# Mutating a minibinder against a Frankiaceae monooxygenase

The target was an antibiotic biosynthesis monooxygenase from Frankiaceae, or possibly one domain of it. Its site combined a helical face with neighbouring strands and a loop, and the binder was a 68-residue miniprotein.

Target sequence: MARSEYDTEMTEGPGTGPPAADLPFRVMLTMHVHPGREEEFEQTWLRIGDGVTGHPANLGQWLVRSADEPSTYYIVSDWVNERLFREFESTPGHLEHRKILHPLRARGSMATGALLAFLPGAASADPAAAPAGVLVETSAARPVRTSVGAG

Starting binder: MLTPLEEYLIKVRDAVREAKRNGKADAVLFDDMAFYALEKFGDEAFPIAYSFARYYYLYDPDGELPFR

Here is the predicted structure of the unmutated complex.
């Protein structure tokens, strides 16, 4: 999972377990939006978000409003693996996506990593009681709910 | 003689090298440098500067400038 000089020198036997490169890959962006432009940022992100989620390697993404800092958002985007994310990252469509969002933020940062494990919580173990994912519904562009009753 | 954009790309390389030494190189850094290029040199400069930053990050961590 760690990518360092020592990883390039590591000796492995044949038939080792699943390599870290096959793990889902999580991108975590912090966006410090210009004060007063928060609603514009949220609406813009929703409007152009299918430029990301439309990529066949994207597993989904979330927009999170920080509870701790004003005008601050976290974007979490999950990918089939790191290689496909890095290929997406340089595509002309993605570069245009970044151009559109950049004027709305003052600063940002990115952290990335492999998803090693998921431990379901008690709330997620009972679909009838667990909260469904909630999309921000600020327009009629894409109303989606996760708890469709096709049981 | 370097064009103004090429002079800026030298600064992009230097910034990427510094960020890599500190473990802080990422696409947000490339995005910021590319947007600055867009503002100074026009729309075409955005993908040029972004791709240049990404190139140094991925393939030429300590190499010479490709255009001097």
């Amino acid at each position: 999972m760690a990518r360092s000089e020592y990883d390039t020198e590591m000796t492995e036997g044949p038939g080792t377990g699943p390599p870290a490169a096959d793990l889902p890959f999580r991108v975590m962006l912090t966006m410090h939006v210009h004060p007063g432009r928060e609603e514009e940022f949220e609406q813009t992100w929703l409007r152009i978000g299918d430029g990301v989620t439309g990529h066949p390697a994207n597993l989904g993404q979330w927009l999170v409003r920080s509870a701790d800092e004003p005008s601050t958002y976290y974007i979490v985007s999950d990918w089939v693996n790191e290689r496909l994310f890095r290929e997406f990252e340089s595509t002309p469509g993605h570069l245009e996506h970044r151009k559109i969002l950049h004027p709305l933020r003052a600063r940002g940062s990115m952290a990335t990593g492999a998803l090693l494990a998921f431990l379901p919580g008690a709330a997620s173990a009972d679909p009838a009681a667990a909260p469904a994912g909630v999309l921000v519904e600020t327009s009629a562009a894409r109303p989606v709910r996760t708890s469709v009753g096709a049981g | 003689m370097l064009t103004p954009l090429e002079e800026y790309l030298i600064k992009v390389r230097d910034a990427v090298r510094e960020a890599k030494r500190n473990g802080k190189a990422d696409a947000v850094l490339f995005d910021d440098m590319a947007f600055y290029a867009l503002e100074k040199f026009g729309d075409e400069a955005f993908p040029i500067a972004y791709s240049f930053a990404r190139y140094y990050y991925l393939y030429d961590p300590d190499g010479e400038l490709p255009f001097r």

The helical part of the target site included Arg86, Glu89, Ser90, Leu95, Arg98, Lys99, His102 and Pro103. Arg105 lay in the loop, and the strands supplied Leu29 to Met31 and Gly108 to Met110.

Nothing here was measured: the structures and effects on binding are a prediction model's presumably sensible guesses. A script chose the mutations, and each mutant was built on and compared with the best design so far, the incumbent.

## Y55R

Binder Tyr55, in helix 3, became arginine. Its contacts were unknown, since the starting design had no reliable placement on the target. The result was a predicted gain, and the mutant became the incumbent. Arg55 made no consistent contact with the target, so the contacts did not explain the improvement.

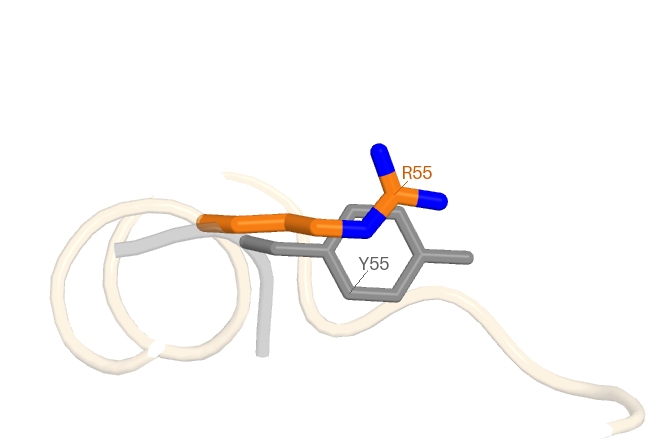
Y55R, with the old side chain gray and the new one orange; target residues, blue in other close-ups, are too distant to be drawn. In every panel, a dashed line is a polar contact in that particular model; some don't hold up in repeat predictions, and the text doesn't count them.

## L58W

Leu58 in binder helix 3, which rested against target Arg86, was enlarged to tryptophan. A large predicted loss followed, and leucine stayed. The binder could no longer be placed with confidence, perhaps because this version of the interface could not accommodate the indole.

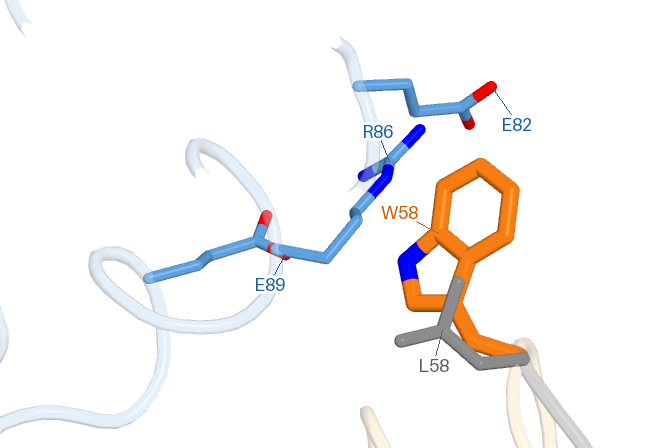
L58W laid onto the earlier pose, beside target Glu82, Arg86 and Glu89.

## D43P

Proline replaced binder Asp43, a helix 3 residue salt-bridged to target Lys99. The mutant was dropped after a large predicted loss, with no dependable binding mode. Proline removes the charge and also constrains the backbone, and either could have mattered.

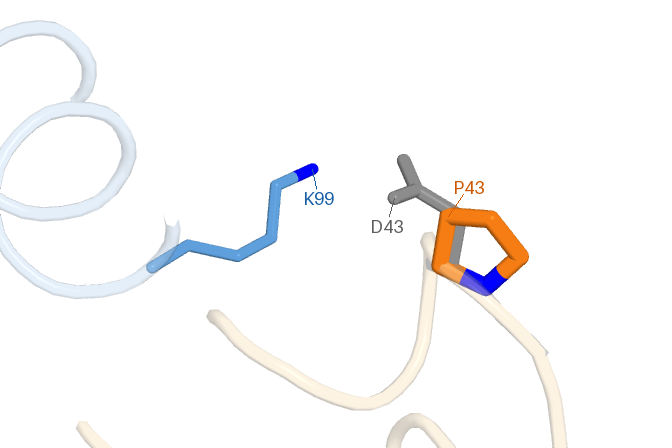
D43P superimposed on the earlier pose, near target Lys99.

## D26E + A27V

Binder Asp26, in a loop, lay against target Ser109 and Met110 and hydrogen-bonded to the latter's backbone. Its neighbour Ala27, in helix 2, also touched Met110. Enlarging them to glutamate and valine brought a large predicted loss, and neither was kept. The pose became uncertain, possibly because a close fit against the strand was disturbed.

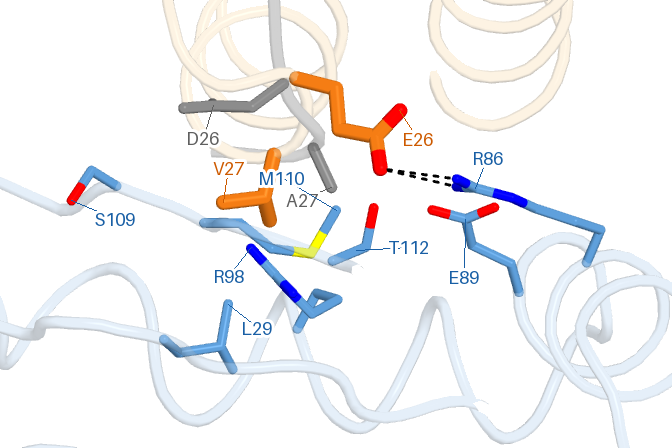
D26E + A27V, with target residues including Leu29, Ser109 and Met110.

## A27H + D31E + L58T

Here the binder's Ala27 had touched target Met110, its Asp31 in helix 2 had paired with Arg98 and Arg105, and its Leu58 had leaned on Arg86. Predicted binding was essentially unchanged, so the incumbent stood.

The pose shifted, however. Binder His27 hydrogen-bonded to target Arg105 and, backbone to backbone, to Gly108. Glu31 kept both salt bridges and bonded to target His102, while Thr58 only grazed Met110. Binder Asp26 moved its hydrogen bond from the backbone of Met110 to that of Gly108. The new contacts apparently did no more than replace the old.

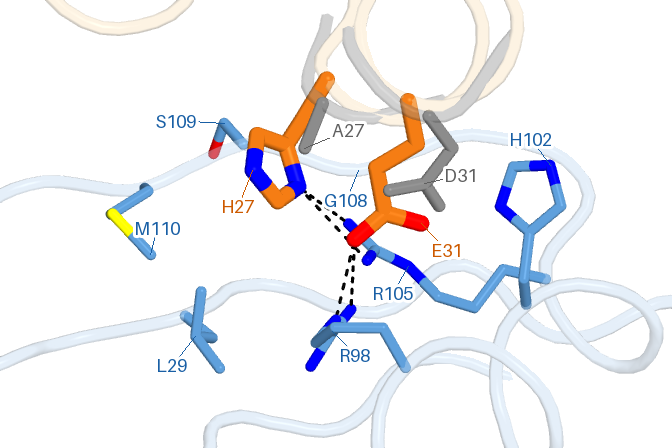
A27H + D31E, with the old binder laid onto the new pose, near target Arg98, His102, Arg105 and Gly108 to Met110.

## V28N

Val28 in binder helix 2 sat on target Gly108 and Ser109. Exchanging it for asparagine caused a large predicted loss, and valine was retained. No convincing complex emerged. A polar amide probably paid too much to shed its water against this patch.

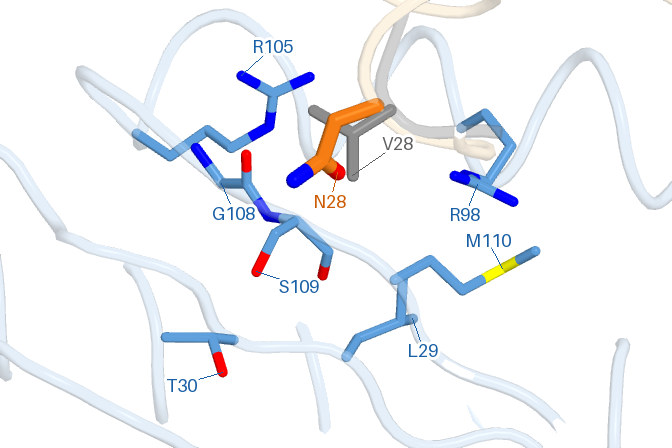
V28N laid onto the earlier pose, facing target Leu29, Arg105, Gly108 and Ser109.

## F35Y + R54H

Phe35 in binder helix 2 covered target His102 and Pro103. Arg54 in binder helix 3 formed a salt bridge with target Glu89, touched Ser90 and bonded to the Arg86 backbone. Tyrosine and histidine at these positions gave a predicted gain, and both were carried forward.

Tyr35 kept the same packing partners, while His54 lay against Glu89 and hydrogen-bonded to it. The salt bridge thus seemed replaceable, although this mutant alone could not show which mutation helped.

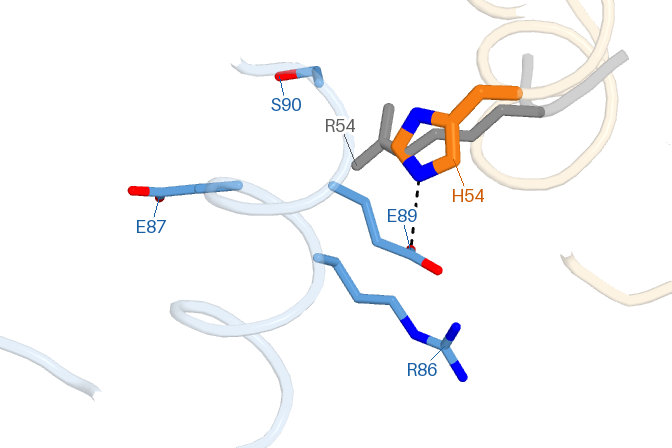
R54H beside target Arg86, Glu87, Glu89 and Ser90.

## V28W + L58D

Binder Val28, on target Gly108 and Ser109, became tryptophan, while Leu58, on target Arg86, became aspartate. The pair was rejected with a large predicted loss and no trustworthy pose. The indole may have been too big, or the short carboxylate a poor substitute for leucine's packing.

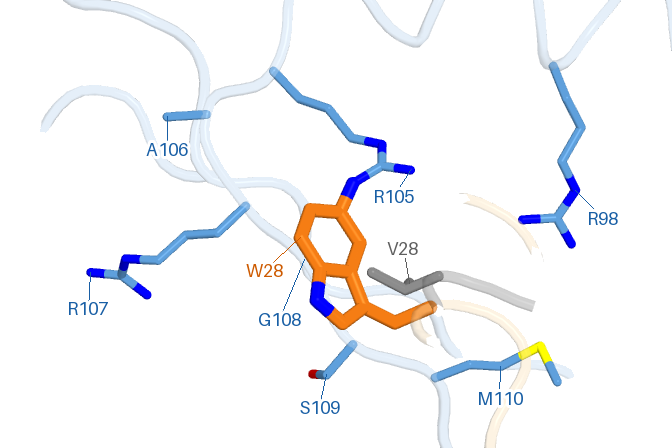
V28W near target Arg98 and the stretch from Arg105 to Met110.

## D31Y + L38R + L58E

This mutant changed binder Asp31, the partner of target Arg98 and Arg105, along with Leu38 in helix 2 and Leu58, which rested on target Lys99 and Arg86 respectively. The predicted loss was large, and the incumbent remained. With no settled pose to inspect, plausible causes included the removal of the aspartate's salt bridges and a new positive charge beside Lys99.

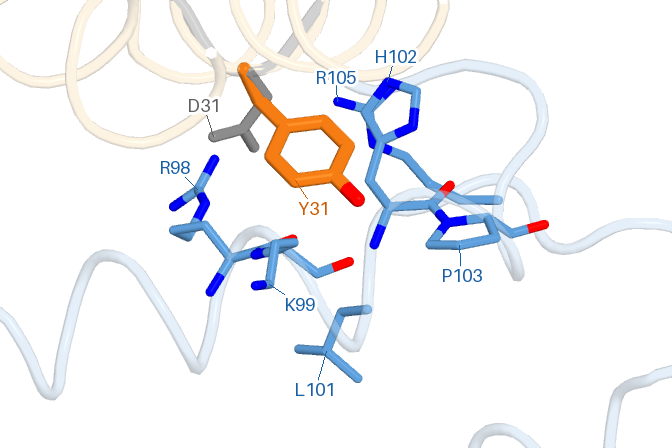
D31Y overlaid on the earlier pose, among target Arg98, Lys99, His102 and Arg105.

## Y35F

Binder Tyr35, over target His102 and Pro103, was returned to phenylalanine. This produced a predicted loss, so tyrosine stayed. Both rings touched the same residues, leaving the contacts silent on the cause. The reversion did isolate the hydroxyl as useful, perhaps because it suited a partly exposed, polar setting.

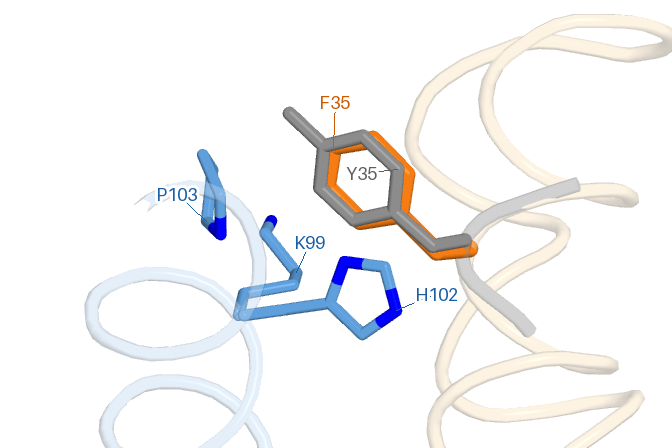
Y35F against target Lys99, His102 and Pro103.

## V28F

Phenylalanine replaced binder Val28, which had reached target Gly108 and Ser109. A predicted gain made this the new incumbent. The ring kept those contacts and added target Leu29, Met31, Arg105 and Met110. It probably covered a largely nonpolar patch across the strands that valine was too short to fill.

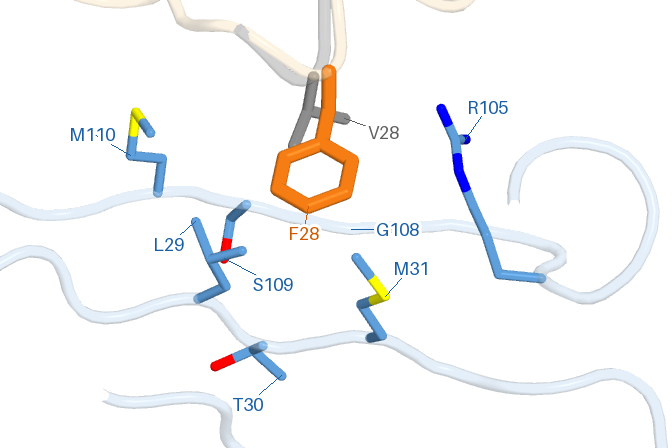
V28F among target Leu29 to Met31, Arg105 and Gly108 to Met110.

## L38M + F46Y + L58W

Before these mutations, binder Leu38 touched target Lys99, Phe46 in helix 3 touched Arg98 and Lys99, and Leu58 touched Arg86. Together they yielded a predicted gain, and all three were adopted.

Met38 stayed on target Lys99, Tyr46 lay against Leu95 and Lys99, and Trp58 rested on Arg86. Elsewhere, binder Asp31 took over from Asp32 in bonding to target His102, His54 gained a bond to the Arg86 backbone, and Asp43 lost its salt bridge to Lys99. No single mutation could be credited. L58W alone had been very costly in an earlier incumbent, so its effect apparently depended on the surrounding sequence.

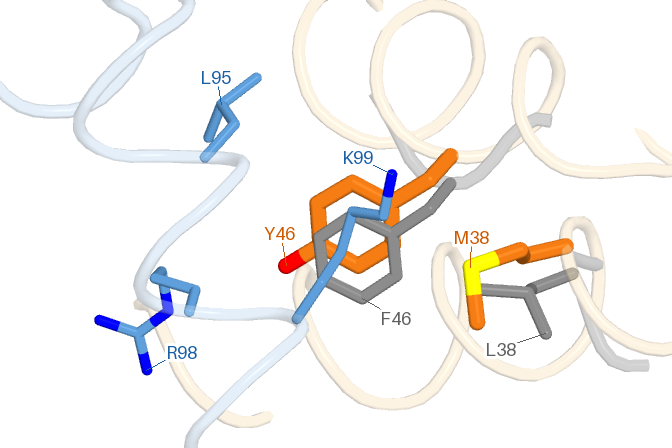
L38M + F46Y beside target Leu95, Arg98 and Lys99.

## M38F

Binder Met38, lying along target Lys99, became phenylalanine. The prediction hardly moved, and methionine was kept. The ring also lay on Lys99, and binder Asp43 regained its salt bridge to that lysine. Position 38 seemed tolerant of different hydrophobic shapes, and the bridge seemed to add little.

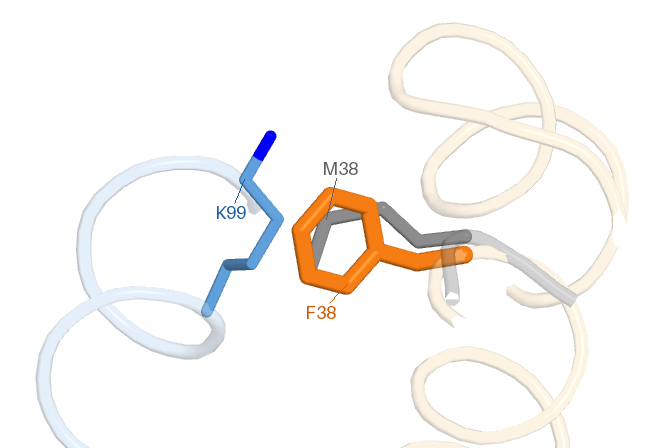
M38F next to target Lys99.

## H54Q

Binder His54 nestled against target Arg86, Glu89 and Ser90, hydrogen-bonding to Glu89 and the Arg86 backbone. With glutamine in its place there was a large predicted loss, and histidine remained. Gln54 touched only Ser90. Although glutamine can form hydrogen bonds, its flexible chain presumably failed to reproduce the ring's geometry.

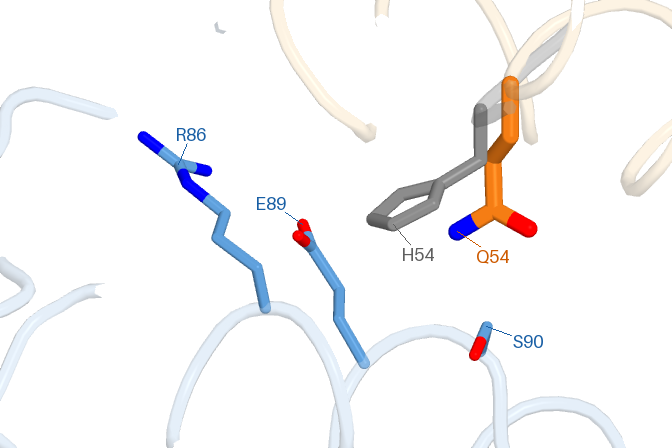
H54Q with target Arg86, Glu89 and Ser90.

## F28H

Histidine was substituted for binder Phe28, which spanned target Leu29, Met31, Arg105 and Gly108 to Met110. The mutant suffered a large predicted loss and was discarded. His28 made a hydrogen bond to the target Ser109 backbone but let go of both methionines. As asparagine had suggested, polarity here seemed a poor exchange for hydrophobic contact.

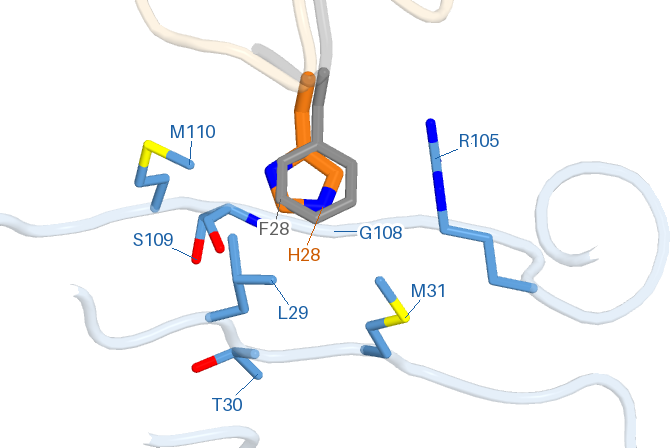
F28H facing target Leu29 to Met31, Arg105 and Gly108 to Met110.

## Y59L

Tyr59 in binder helix 3, which only brushed target Arg83, Arg86 and Glu87, became leucine. The outcome was a predicted loss, leaving the incumbent in place. Leu59 had no persistent target contact. The tyrosine may have contributed at the rim, though such light contacts were a thin explanation.

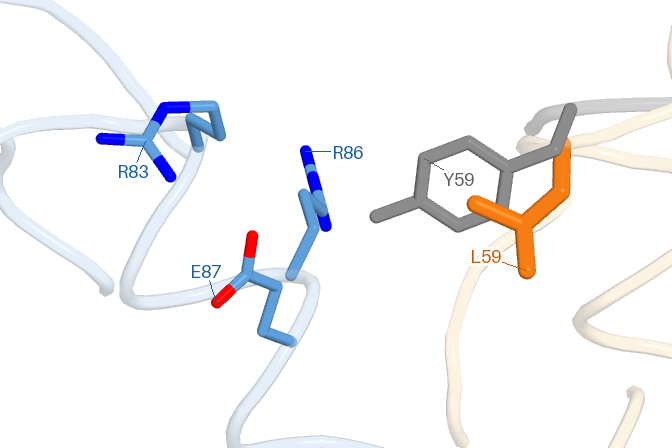
Y59L near target Arg83, Arg86 and Glu87.

## D31K

Binder Asp31, hydrogen-bonded to target His102 and salt-bridged to Arg105, was changed to lysine. Reversing the charge led to a large predicted loss, and aspartate stayed. The model found no secure pose, most likely because lysine broke the salt bridge and faced repulsion from target Arg98 and Arg105.

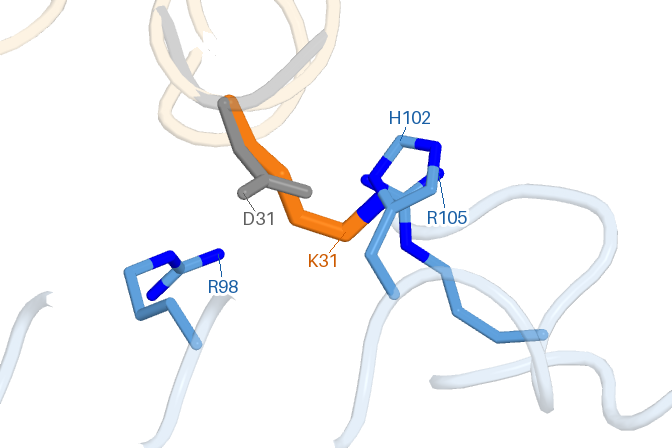
D31K laid onto the earlier pose, beside target Arg98, His102 and Arg105.

## F28Y + Y46M + Y50E

Three binder aromatics changed together: Phe28 on the target's strand patch, Tyr46 on target Leu95 and Lys99, and Tyr50, in helix 3, on target Leu95 and Arg98. A large predicted loss ruled out the set, and the binder's placement became unreliable. A buried hydroxyl at position 28 or the removal of two rings from Leu95 could each have been responsible.

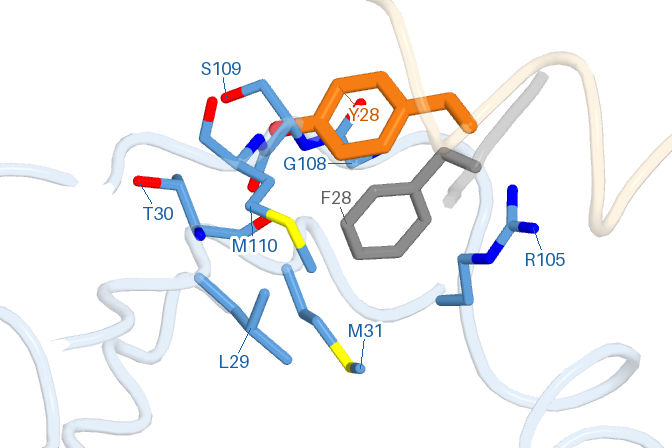
F28Y superimposed on the earlier pose, among target Leu29 to Met31, Arg105 and Gly108 to Met110.

## D31E + H54F

Binder Asp31, engaged with target His102 and Arg105, became glutamate, and His54, bonded to target Glu89 and the Arg86 backbone, became phenylalanine. The combination showed a large predicted loss and was not kept.

Glu31 retained its partners and added a salt bridge to target Arg98, and binder Tyr46 gained a bond to the Lys99 backbone. Phe54 preserved the packing but lost the hydrogen bonds. Since D31E had been tolerated in another combination and H54Q had been costly alone, H54F was the likelier cause, though it was not isolated.

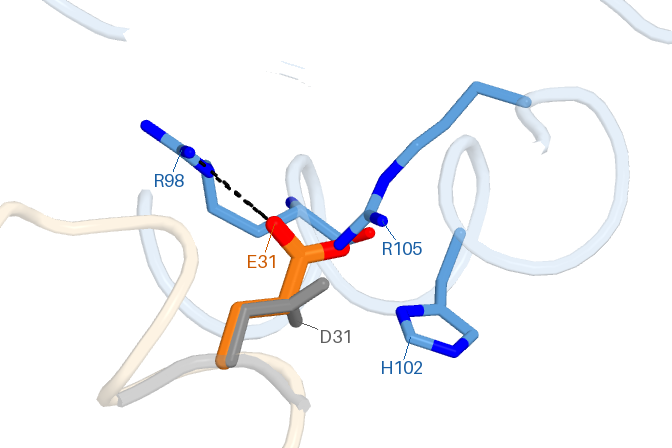
D31E with target Arg98, His102 and Arg105.

## The final design and what the target wanted

The best design was the incumbent established by L38M + F46Y + L58W. In full it carried V28F + F35Y + L38M + F46Y + R54H + Y55R + L58W, with a large predicted gain over the start and a confidently modelled interface.

Final binder: MLTPLEEYLIKVRDAVREAKRNGKADAFLFDDMAYYAMEKFGDEAYPIAYSFAHRYYWYDPDGELPFR

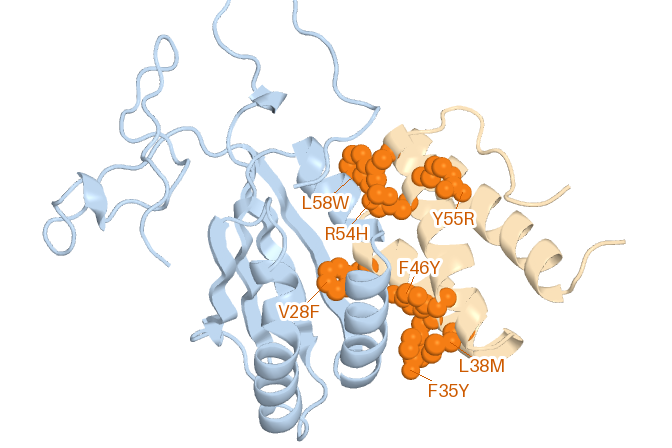
The final complex, with the target pale blue, the binder pale orange and side chains that differ from the start as orange spheres.

On the strand side, the predictions favored a nonpolar ring at binder position 28, with phenylalanine reaching target Leu29, Met31 and Met110. Nearby, binder Asp26 held the Met110 backbone. An acid was preferred at position 31, where aspartate joined binder Asp32 in pairing with target Arg105, and tyrosine was preferred to phenylalanine at position 35, over His102 and Pro103.

Along the target's helices, the predictions favored histidine at binder position 54, where it both packed and hydrogen-bonded to Glu89 and the Arg86 backbone. Binder Tyr46 and Tyr50 covered target Leu95, Arg98 and Lys99, though neither was tested alone, and position 38 accepted several hydrophobic residues. Trp58 suited target Arg86 only in the later sequence context. Binder Arg55 and Tyr59 were favored despite little or no direct contact.

The predictions argued against asparagine or histidine at binder position 28, a positive charge at 31, proline at 43, and replacements at 54 that gave up its hydrogen bonds. Tryptophan or tyrosine at 28 and acids at 58 appeared only in losing combinations, so the case against them was weaker.